A nanobody against an Alba-like domain protein from Blepharisma stoltei

An arginine set among acidic neighbours on a helix was the most distinctive residue of this site on the DNA/RNA-binding protein Alba-like domain-containing protein of Blepharisma stoltei. All structures and binding effects described here were computed, not measured.

Target sequence: MESEDNTIKVSAKSNPGSYIFEGKEKLKSKGSVAFHAIGGSIVNAVRASERLIDLGYATLTKFETSCIDEKDFNGQPRKVYKVVLQLARTPDFDSIYDEFEKKRATKN

Starting nanobody: QVKLEESGGGLVQAGGSLRLSCAASGSDITDFIVGWFRQAPGKEREFVADIDLAKDLTYYADSVKGRFTIYRDNYKNTVYLQMNSLKPEDTAVYYCNAFDLEFLEDYWGQGTQVTVSS

The two are predicted to dock like this:
């Protein structure tokens, strides 16, 4: 059962690694994750999504585009492009997740 | 524990060049995302550039694209940032960040000052 609580808002100012980790945890807790990104942050959403897929945690289930109203730094209305990248667990998710947790426990 | 040592900062005239180095110890960084952020006094830290070492892909902030080049030295466990055509606006403390894709953790250096005078 997927919900809107599976959302991660992506910023251009953070490294994509933080969204990889957050996405993995959303997949664990919610079964899916939806990266929402506007303008310059879209690259980080793509990078995080591709890495979650490459690591075997997820498959892409939705790629949605839109043009939304936003406010610039002066409070004036502007339109920006937005994407939503939705991912869902792979069949191997639990195995990969458990292996990750085991590796973290033995790192020390 | 991964440790990052930045070097190569300093004072340079506008239009000049510097090369920053981020040397990693404690782990091989071949599967890391390694890059640079910078912070000027009174401003938020901002992304400069990074390299996904496993994919050999680079990304740049718009403000530095065409002027800065990030690249690796596979034999020295080190990533470099070549900074050309420097502007006073590039003045900041530059921090190396390395993100470990195996453990999903990042590491930060202590920073190196870059000062560009007009």
């Amino acid at each position: 059962m997927e919900s809107e609580d599976n959302t991660i808002k992506v910023s251009a100012k953070s490294n994509p690694g933080s969204y990889i980790f957050e996405g993995k945890e959303k997949l664990k807790s919610k079964g899916s994750v939806a990266f929402h990104a506007i303008g310059g942050s879209i690259v980080n959403a793509v990078r995080a999504s591709e890495r979650l897929i490459d690591l075997g945690y997820a498959t892409l289930t939705k790629f949605e585009t839109s043009c939304i109203d936003e406010k610039d730094f002066n409070g004036q209305p502007r339109k920006v492009y937005k994407v939503v990248l939705q991912l869902a667990r792979t069949p191997d998710f639990d195995s990969i997740y458990d292996e990750f947790e085991k590796k973290r426990a033995t790192k020390n | 524990q991964v440790k990052l040592e930045e070097s190569g900062g300093g004072l340079v005239q506008a239009g000049g060049s510097l090369r920053l180095s981020c040397a990693a110890s404690g782990s091989d960084i071949t599967d890391f995302i390694v890059g640079w952020f910078r912070q000027a006094p009174g401003k938020e830290r901002e992304f400069v550039a990074d390299i996904d070492l496993a994919k050999d892909l680079t990304y740049y902030a718009d403000s530095v694209k065409g002027r800065f080049t990030i690249y690796r030295d596979n034999y020295k466990n080190t990533v470099y940032l070549q900074m050309n055509s420097l502007k006073p606006e590039d003045t900041a403390v530059y921090y190396c960040n390395a993100f470990d894709l195996e453990f999903l953790e990042d590491y930060w250096g202590q920073g190196t000052q870059v000062t560009v005078s007009s």

Numbering runs sequentially along each chain, without an antibody scheme, and residues belong to the binder unless marked as the target's. That arginine, target Arg51, faced CDR2, while CDR3 lay across the target's Asn15 loop and the helices bearing its Phe21 and Phe100. The starting nanobody was the first working design, and each new design was built on the working design of the moment and compared with it.

Design 1. Lysine in place of Glu102 and Leu104, with isoleucine in place of Phe103, made predicted binding much worse. No reliable pose emerged. Glu102 had paired with target Lys103, and Leu104 had rested on target Ile20, Phe21, Lys24 and Phe100, so the new positive charges may have been repelled by the target's lysines.

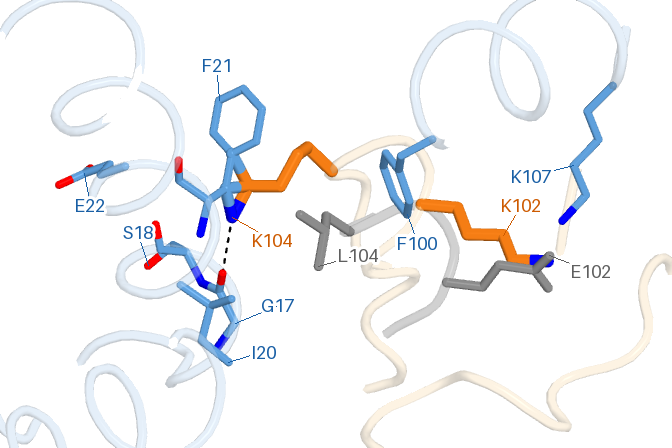
Lysines at 102 and 104 near target Phe21, Phe100 and Lys107, with old side chains gray, new ones orange and target residues blue. These views use one predicted model apiece and draw its polar contacts as dashes; the discussion ignores those that don't recur across predictions.

Design 2. Against the working design, isoleucine in place of Ala54, leucine in place of Phe99 and serine in place of Asp106 likely lost heavily on binding. The complex could not be modelled with confidence. Phe99 had covered target Gly17 and Asp106 had hydrogen-bonded to target Asn15, whereas Ala54 only grazed target Arg51.

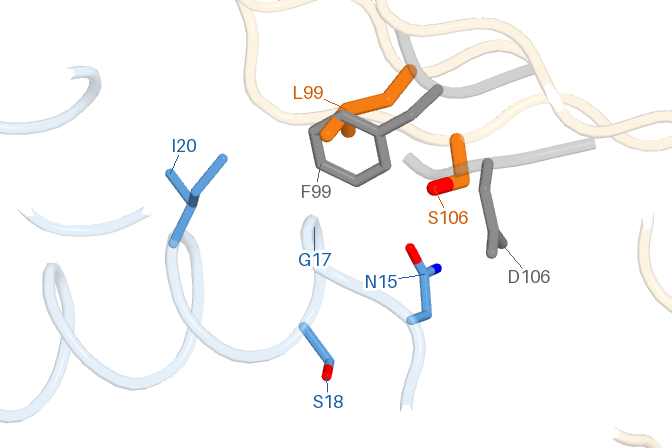
Leucine at 99 and serine at 106 near target Asn15 and Gly17.

Design 3. Given leucine in place of Ile33, glutamate in place of Tyr59 and asparagine in place of Asp106, predicted binding dropped sharply. Leu33 in CDR1 packed against target Pro16, and Glu59 still lay on target Val43 and Arg47, but Asn106 lost the hydrogen bond to target Asn15. That loss or the missing tyrosine ring may have mattered.

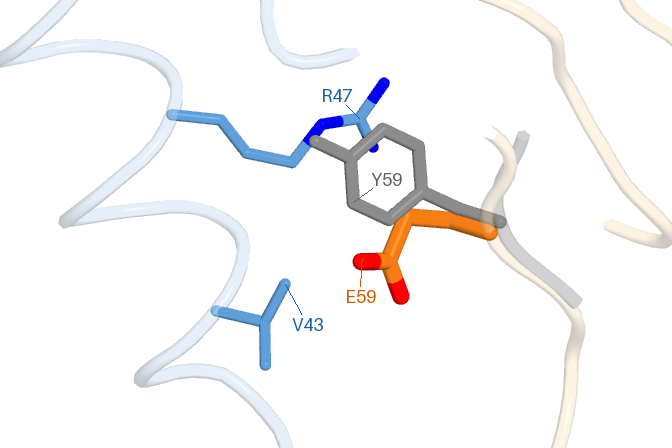
Glutamate at 59 beside target Val43 and Arg47.

Design 4. Asparagine in place of Asp31, lysine in place of Tyr59 and arginine in place of Leu104 made the nanobody a much worse predicted binder. Its placement was uncertain. Tyr59 had touched target Arg47 and Leu104 target Lys24, so like charges may have clashed.

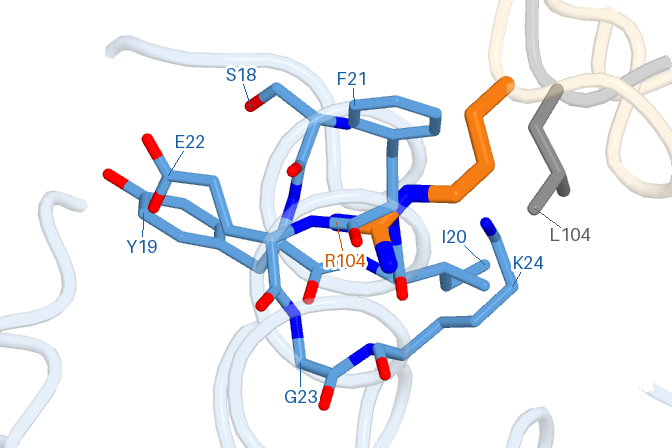
Arginine at 104, laid onto the earlier pose, near target Ile20, Phe21 and Lys24.

Design 5. Valine in place of Ile33, leucine in place of Phe99 and threonine in place of Leu104 likely lost by a wide margin. No dependable pose was found. Each side chain shrank, plausibly leaving target Gly17 and the greasy patch around target Phe21 poorly covered.

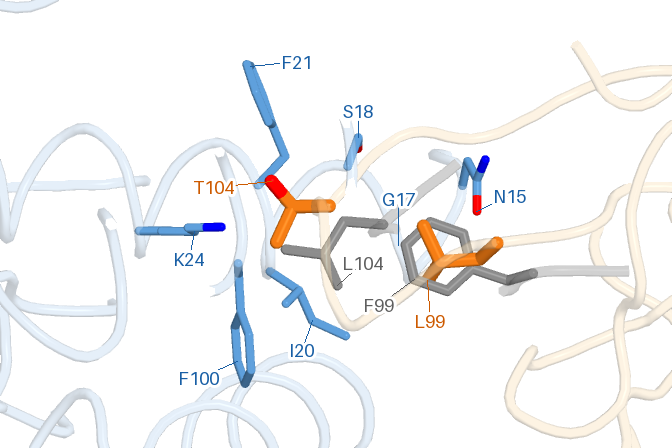
Leucine at 99 and threonine at 104 near target Gly17, Phe21 and Phe100.

Design 6. With leucine in place of Phe99, isoleucine in place of Leu104 and phenylalanine in place of Tyr107, computed binding fell steeply. Leu99 still met target Gly17, but Ile104 missed target Phe100, which Glu102 now touched. Phe107 lacked the hydroxyl for the old hydrogen bond to target Lys107.

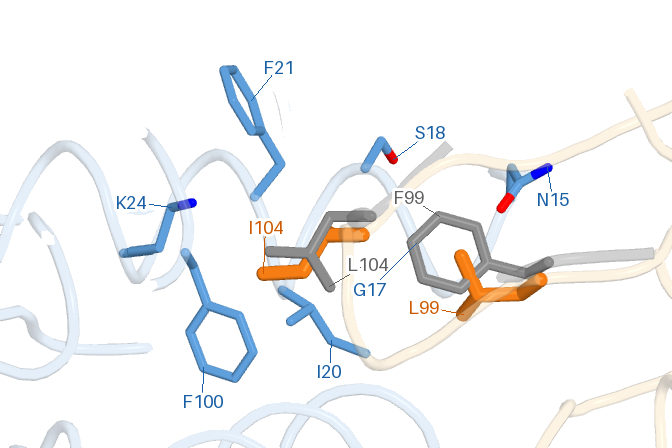
Leucine at 99 and isoleucine at 104 near target Gly17, Ile20 and Phe100.

Design 7. Proline in place of Ala54 made predicted binding better. Alanine had only brushed target Arg51 and proline made no lasting contact, so contacts did not explain the gain. Proline restricts the backbone and may have steadied CDR2. This became the working design.

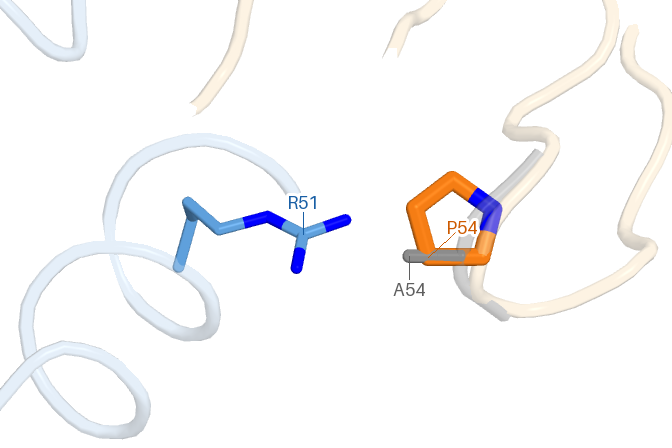
Proline at 54 near target Arg51.

Design 8. Against the new working design, asparagine in place of Leu101, aspartate in place of Glu102 and leucine in place of Phe103 likely lost badly. Asn101 added a hydrogen bond to target Arg51, and Phe99 reached target Ile20. However, the shorter Asp102 gave up the salt bridge to target Lys103, and Leu103 lost touch with target Arg104.

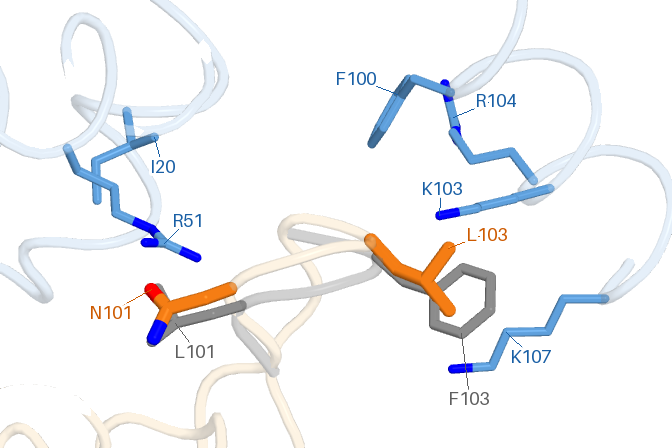
Asparagine at 101 and leucine at 103 near target Arg51, Lys103 and Arg104.

Design 9. Given arginine in place of Lys55, tyrosine in place of Phe99 and phenylalanine in place of Tyr107, predicted binding rose. Though still close to the like charge of target Arg51, Arg55 kept the salt bridge to target Asp54 and added one to target Glu50, as suits its broad charged tip. Tyr99 gained packing on target Asn15 and a hydrogen bond to the backbone of target Gly17. The Glu102 backbone bonded to target Lys103, while Phe107 let go of target Lys107. No edit could be credited alone, and all were carried forward.

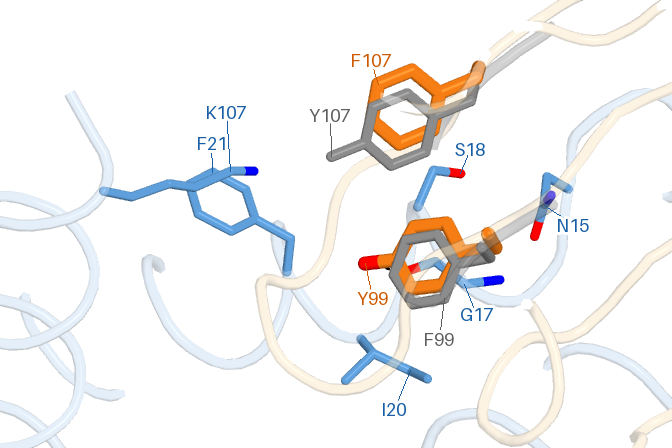
Tyrosine at 99 and phenylalanine at 107 near target Asn15, Gly17 and Lys107.

Design 10. Tyrosine in place of Leu101 and Leu104, with glutamine in place of Phe103, left predicted binding far weaker. No convincing pose remained. The leucines had lain against target Arg51 and the target's Phe21 patch, where rings may have fitted poorly, and Phe103 had covered a basic stretch of the target.

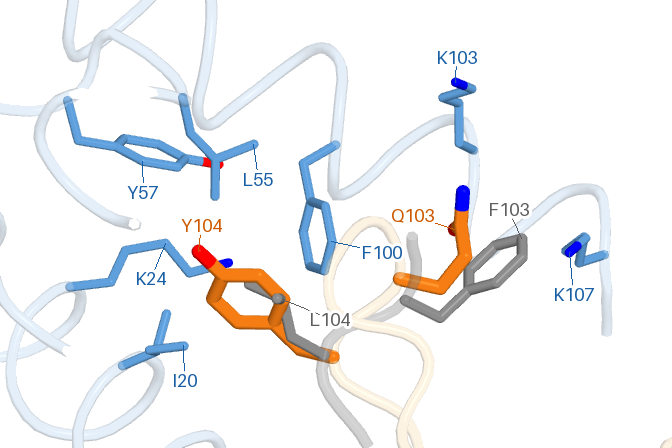
Glutamine at 103 and tyrosine at 104 near target Ile20, Phe100 and Lys103.

Design 11. Threonine in place of Phe103 likely lost heavily on binding. The ring had spanned target Lys103, Arg104 and Lys107, but threonine reached only the last. The Glu102 backbone hydrogen bond also went, and a new salt bridge from Asp100 to target Lys107 did not compensate. These long basic side chains apparently needed a broad surface to lie against.

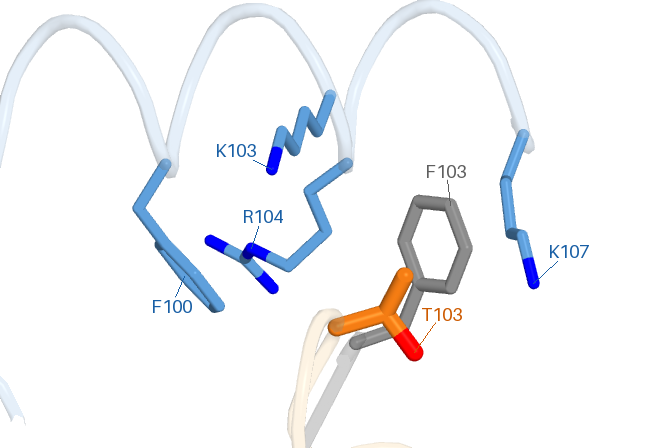
Threonine at 103 beside target Lys103, Arg104 and Lys107.

Design 12. With glutamate in place of Leu104, expected binding dropped. Glutamate still packed on target Phe21 and Phe100 and formed salt bridges with target Lys24 and Arg104, but contact with target Ile20 and the Glu102 backbone hydrogen bond disappeared. Here the charge pairs seemingly did not repay the lost fit.

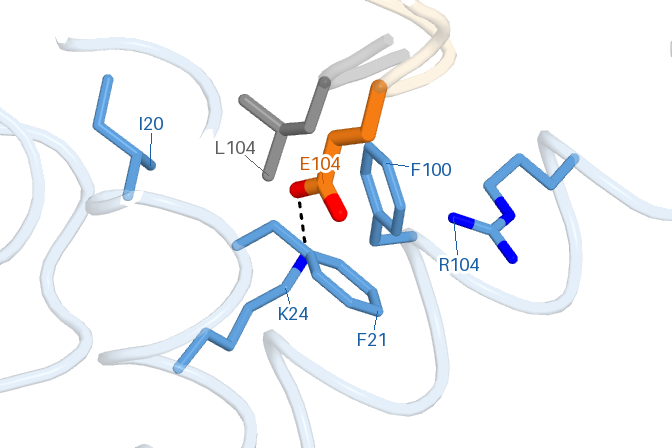
Glutamate at 104 among target Phe21, Lys24, Phe100 and Arg104.

Design 13. Isoleucine in place of Asp50, histidine in place of Phe103 and glutamine in place of Leu104 made modelled binding much worse. The pose was unresolved. Isoleucine could not replace the salt bridge from Asp50 to target Arg47, and the hydrophobic tip of CDR3 turned polar at the same time.

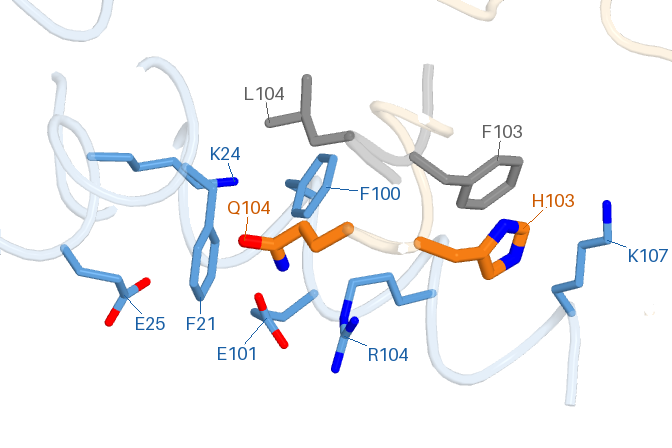
Histidine at 103 and glutamine at 104 near target Phe21, Phe100 and Arg104.

Design 14. Against the working design, lysine in place of Tyr59, tyrosine in place of Phe103 and alanine in place of Glu105 likely lost by far. No trustworthy pose resulted. Lys59 may have been repelled by target Arg47, and alanine could not pair with target Lys107 as Glu105 originally had, so the modest ring change could not be judged separately.

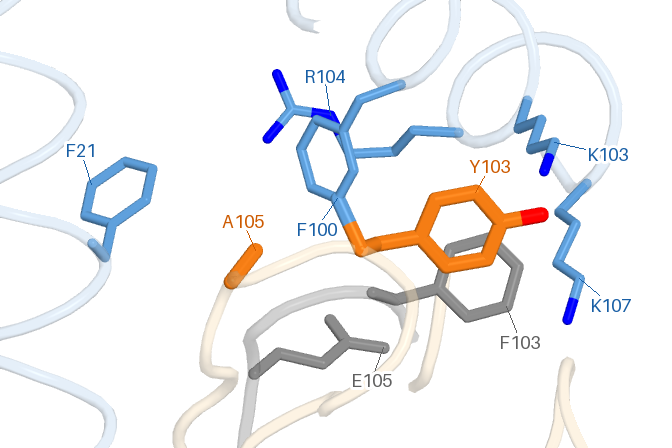
Tyrosine at 103 and alanine at 105 near target Lys103, Arg104 and Lys107.

Design 15. Given isoleucine in place of Leu104, predicted binding plunged. Isoleucine kept target Phe21 and Phe100 but lost target Ile20 and Lys24, and the Glu102 backbone hydrogen bond broke. Hydrophobicity alone was evidently insufficient, perhaps because branching near the backbone shortened the side chain's reach.

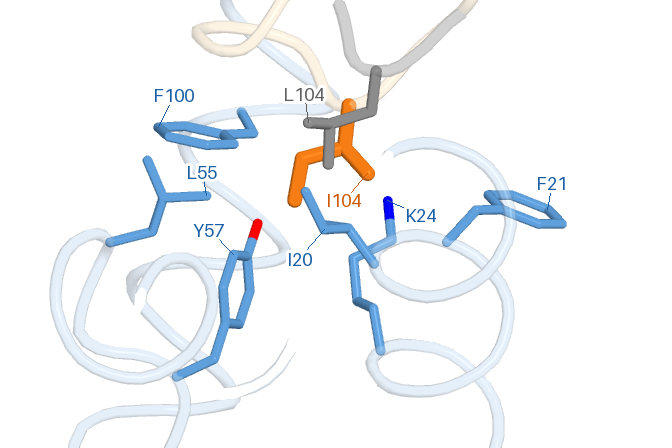
Isoleucine at 104 near target Ile20, Phe21, Lys24 and Phe100.

Design 16. Tryptophan in place of Tyr99, leucine in place of Glu102 and glutamate in place of Leu104 improved predicted binding. Trp99 gave up tyrosine's hydrogen bond but extended its packing to target Ser18 and Phe21. Leu102 spread from target Lys103 onto target Phe100, Arg104 and Lys107. Glu104 again bridged target Lys24 and Arg104, despite nearby target Glu101. Ile33 settled on target Asn15 and Pro16, while Phe37, Leu101 and Phe103 released target Asn15, Arg51 and Lys103, respectively. Since glutamate alone had been unfavorable, its new neighbours probably supplied the hydrophobic cover it lacked. This became the working design.

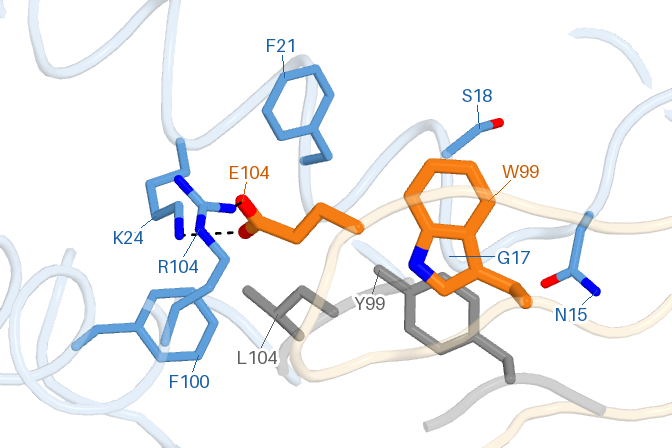
Tryptophan at 99 and glutamate at 104 near target Gly17, Phe21, Lys24 and Arg104.

Design 17. Asparagine in place of Asp52, glycine in place of Leu102 and methionine in place of Phe103 likely lost severely on binding. The nanobody adopted a different pose. Asn52 no longer paired with target Arg51, Gly102 had no side chain to cover target Phe100, and Met103 moved from around target Arg104 to target Ile20 and Arg51.

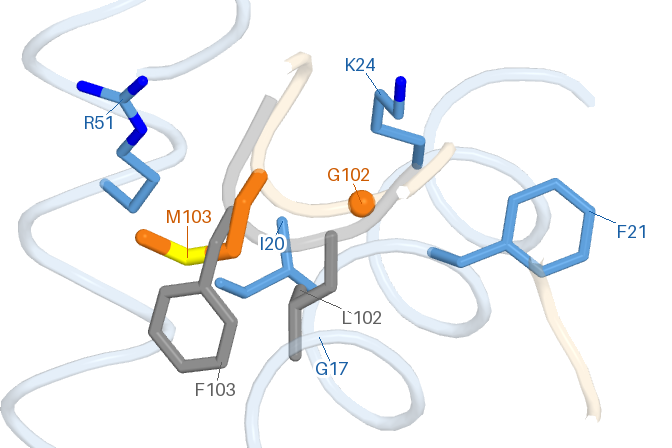
Glycine at 102 and methionine at 103 near target Ile20, Phe21 and Arg51, with the old binder laid onto the new pose.

Design 18. With alanine in place of Ile33, valine in place of Asp52 and tyrosine in place of Arg55, computed binding fell sharply. No pose was well supported. The edits removed the charges that had paired with target Glu50, Arg51 and Asp54 and trimmed the side chain lying on target Pro16.

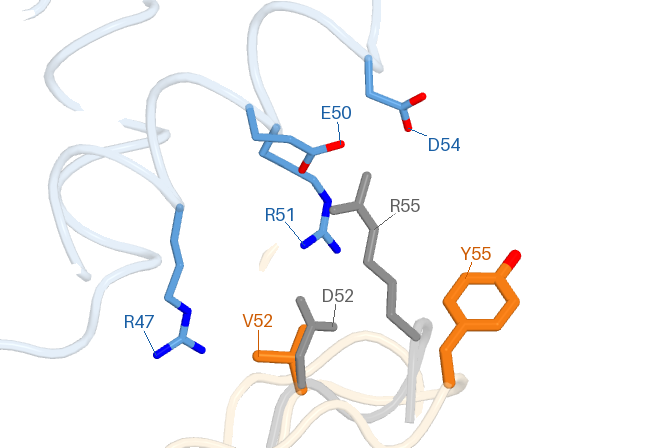
Valine at 52 and tyrosine at 55, laid onto the earlier pose, near target Glu50, Arg51 and Asp54.

Design 19. Tyrosine in place of Arg55 alone made predicted binding far worse. The pose was again uncertain. A neutral ring could not reproduce the salt bridges to target Glu50 and Asp54, suggesting that this position needed the positive charge shared by lysine and arginine.

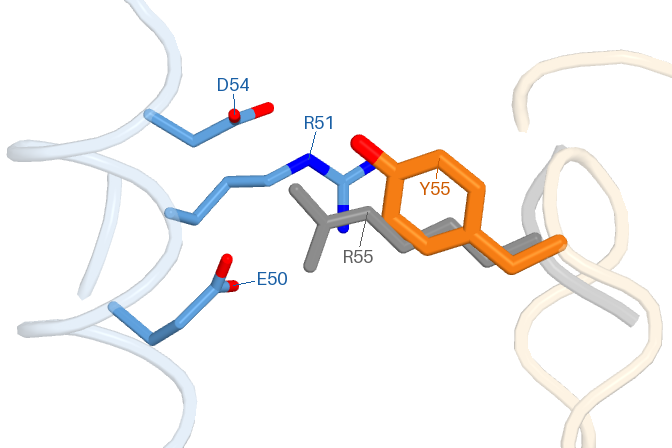
Tyrosine at 55, laid onto the earlier pose, near target Glu50, Arg51 and Asp54.

Design 16 was the best overall, with a confidently modelled interface and predicted binding far better than the start's. It carried Pro54, Arg55, Trp99, Leu102, Glu104 and Phe107.

Final nanobody: QVKLEESGGGLVQAGGSLRLSCAASGSDITDFIVGWFRQAPGKEREFVADIDLPRDLTYYADSVKGRFTIYRDNYKNTVYLQMNSLKPEDTAVYYCNAWDLLFEEDFWGQGTQVTVSS

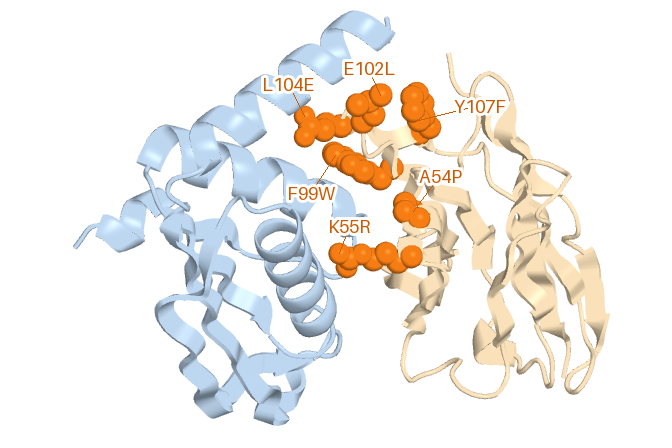
The final complex, with the target pale blue, the binder pale orange and side chains that differ from the start as orange spheres.

For this target, the predictions favored a CDR2 with complementary charges: Asp50 and Asp52 facing target Arg47 and Arg51, and a long positive side chain at 55 reaching target Glu50 and Asp54. Proline helped at 54, and Tyr59 stayed over target Val43 and Arg47. Ile33, Asn97 and the framework residues Phe37, Glu44 and Arg45 held the target loop from Lys13 to Asn15, though none was tested alone.

In CDR3, the predictions favored a large aromatic at 99 over target Gly17 and Phe21, with Leu102 and Phe103 against the target helix running from Phe100 to Lys107. Position 104 suited leucine, or glutamate when accompanied by Trp99 and Leu102. The clearest things to avoid were threonine at 103, isoleucine at 104 and tyrosine at 55. Positive charge at 59 or 104, leucine at 99 and removal of the CDR2 aspartates also accompanied large predicted losses, but only in combination with other edits.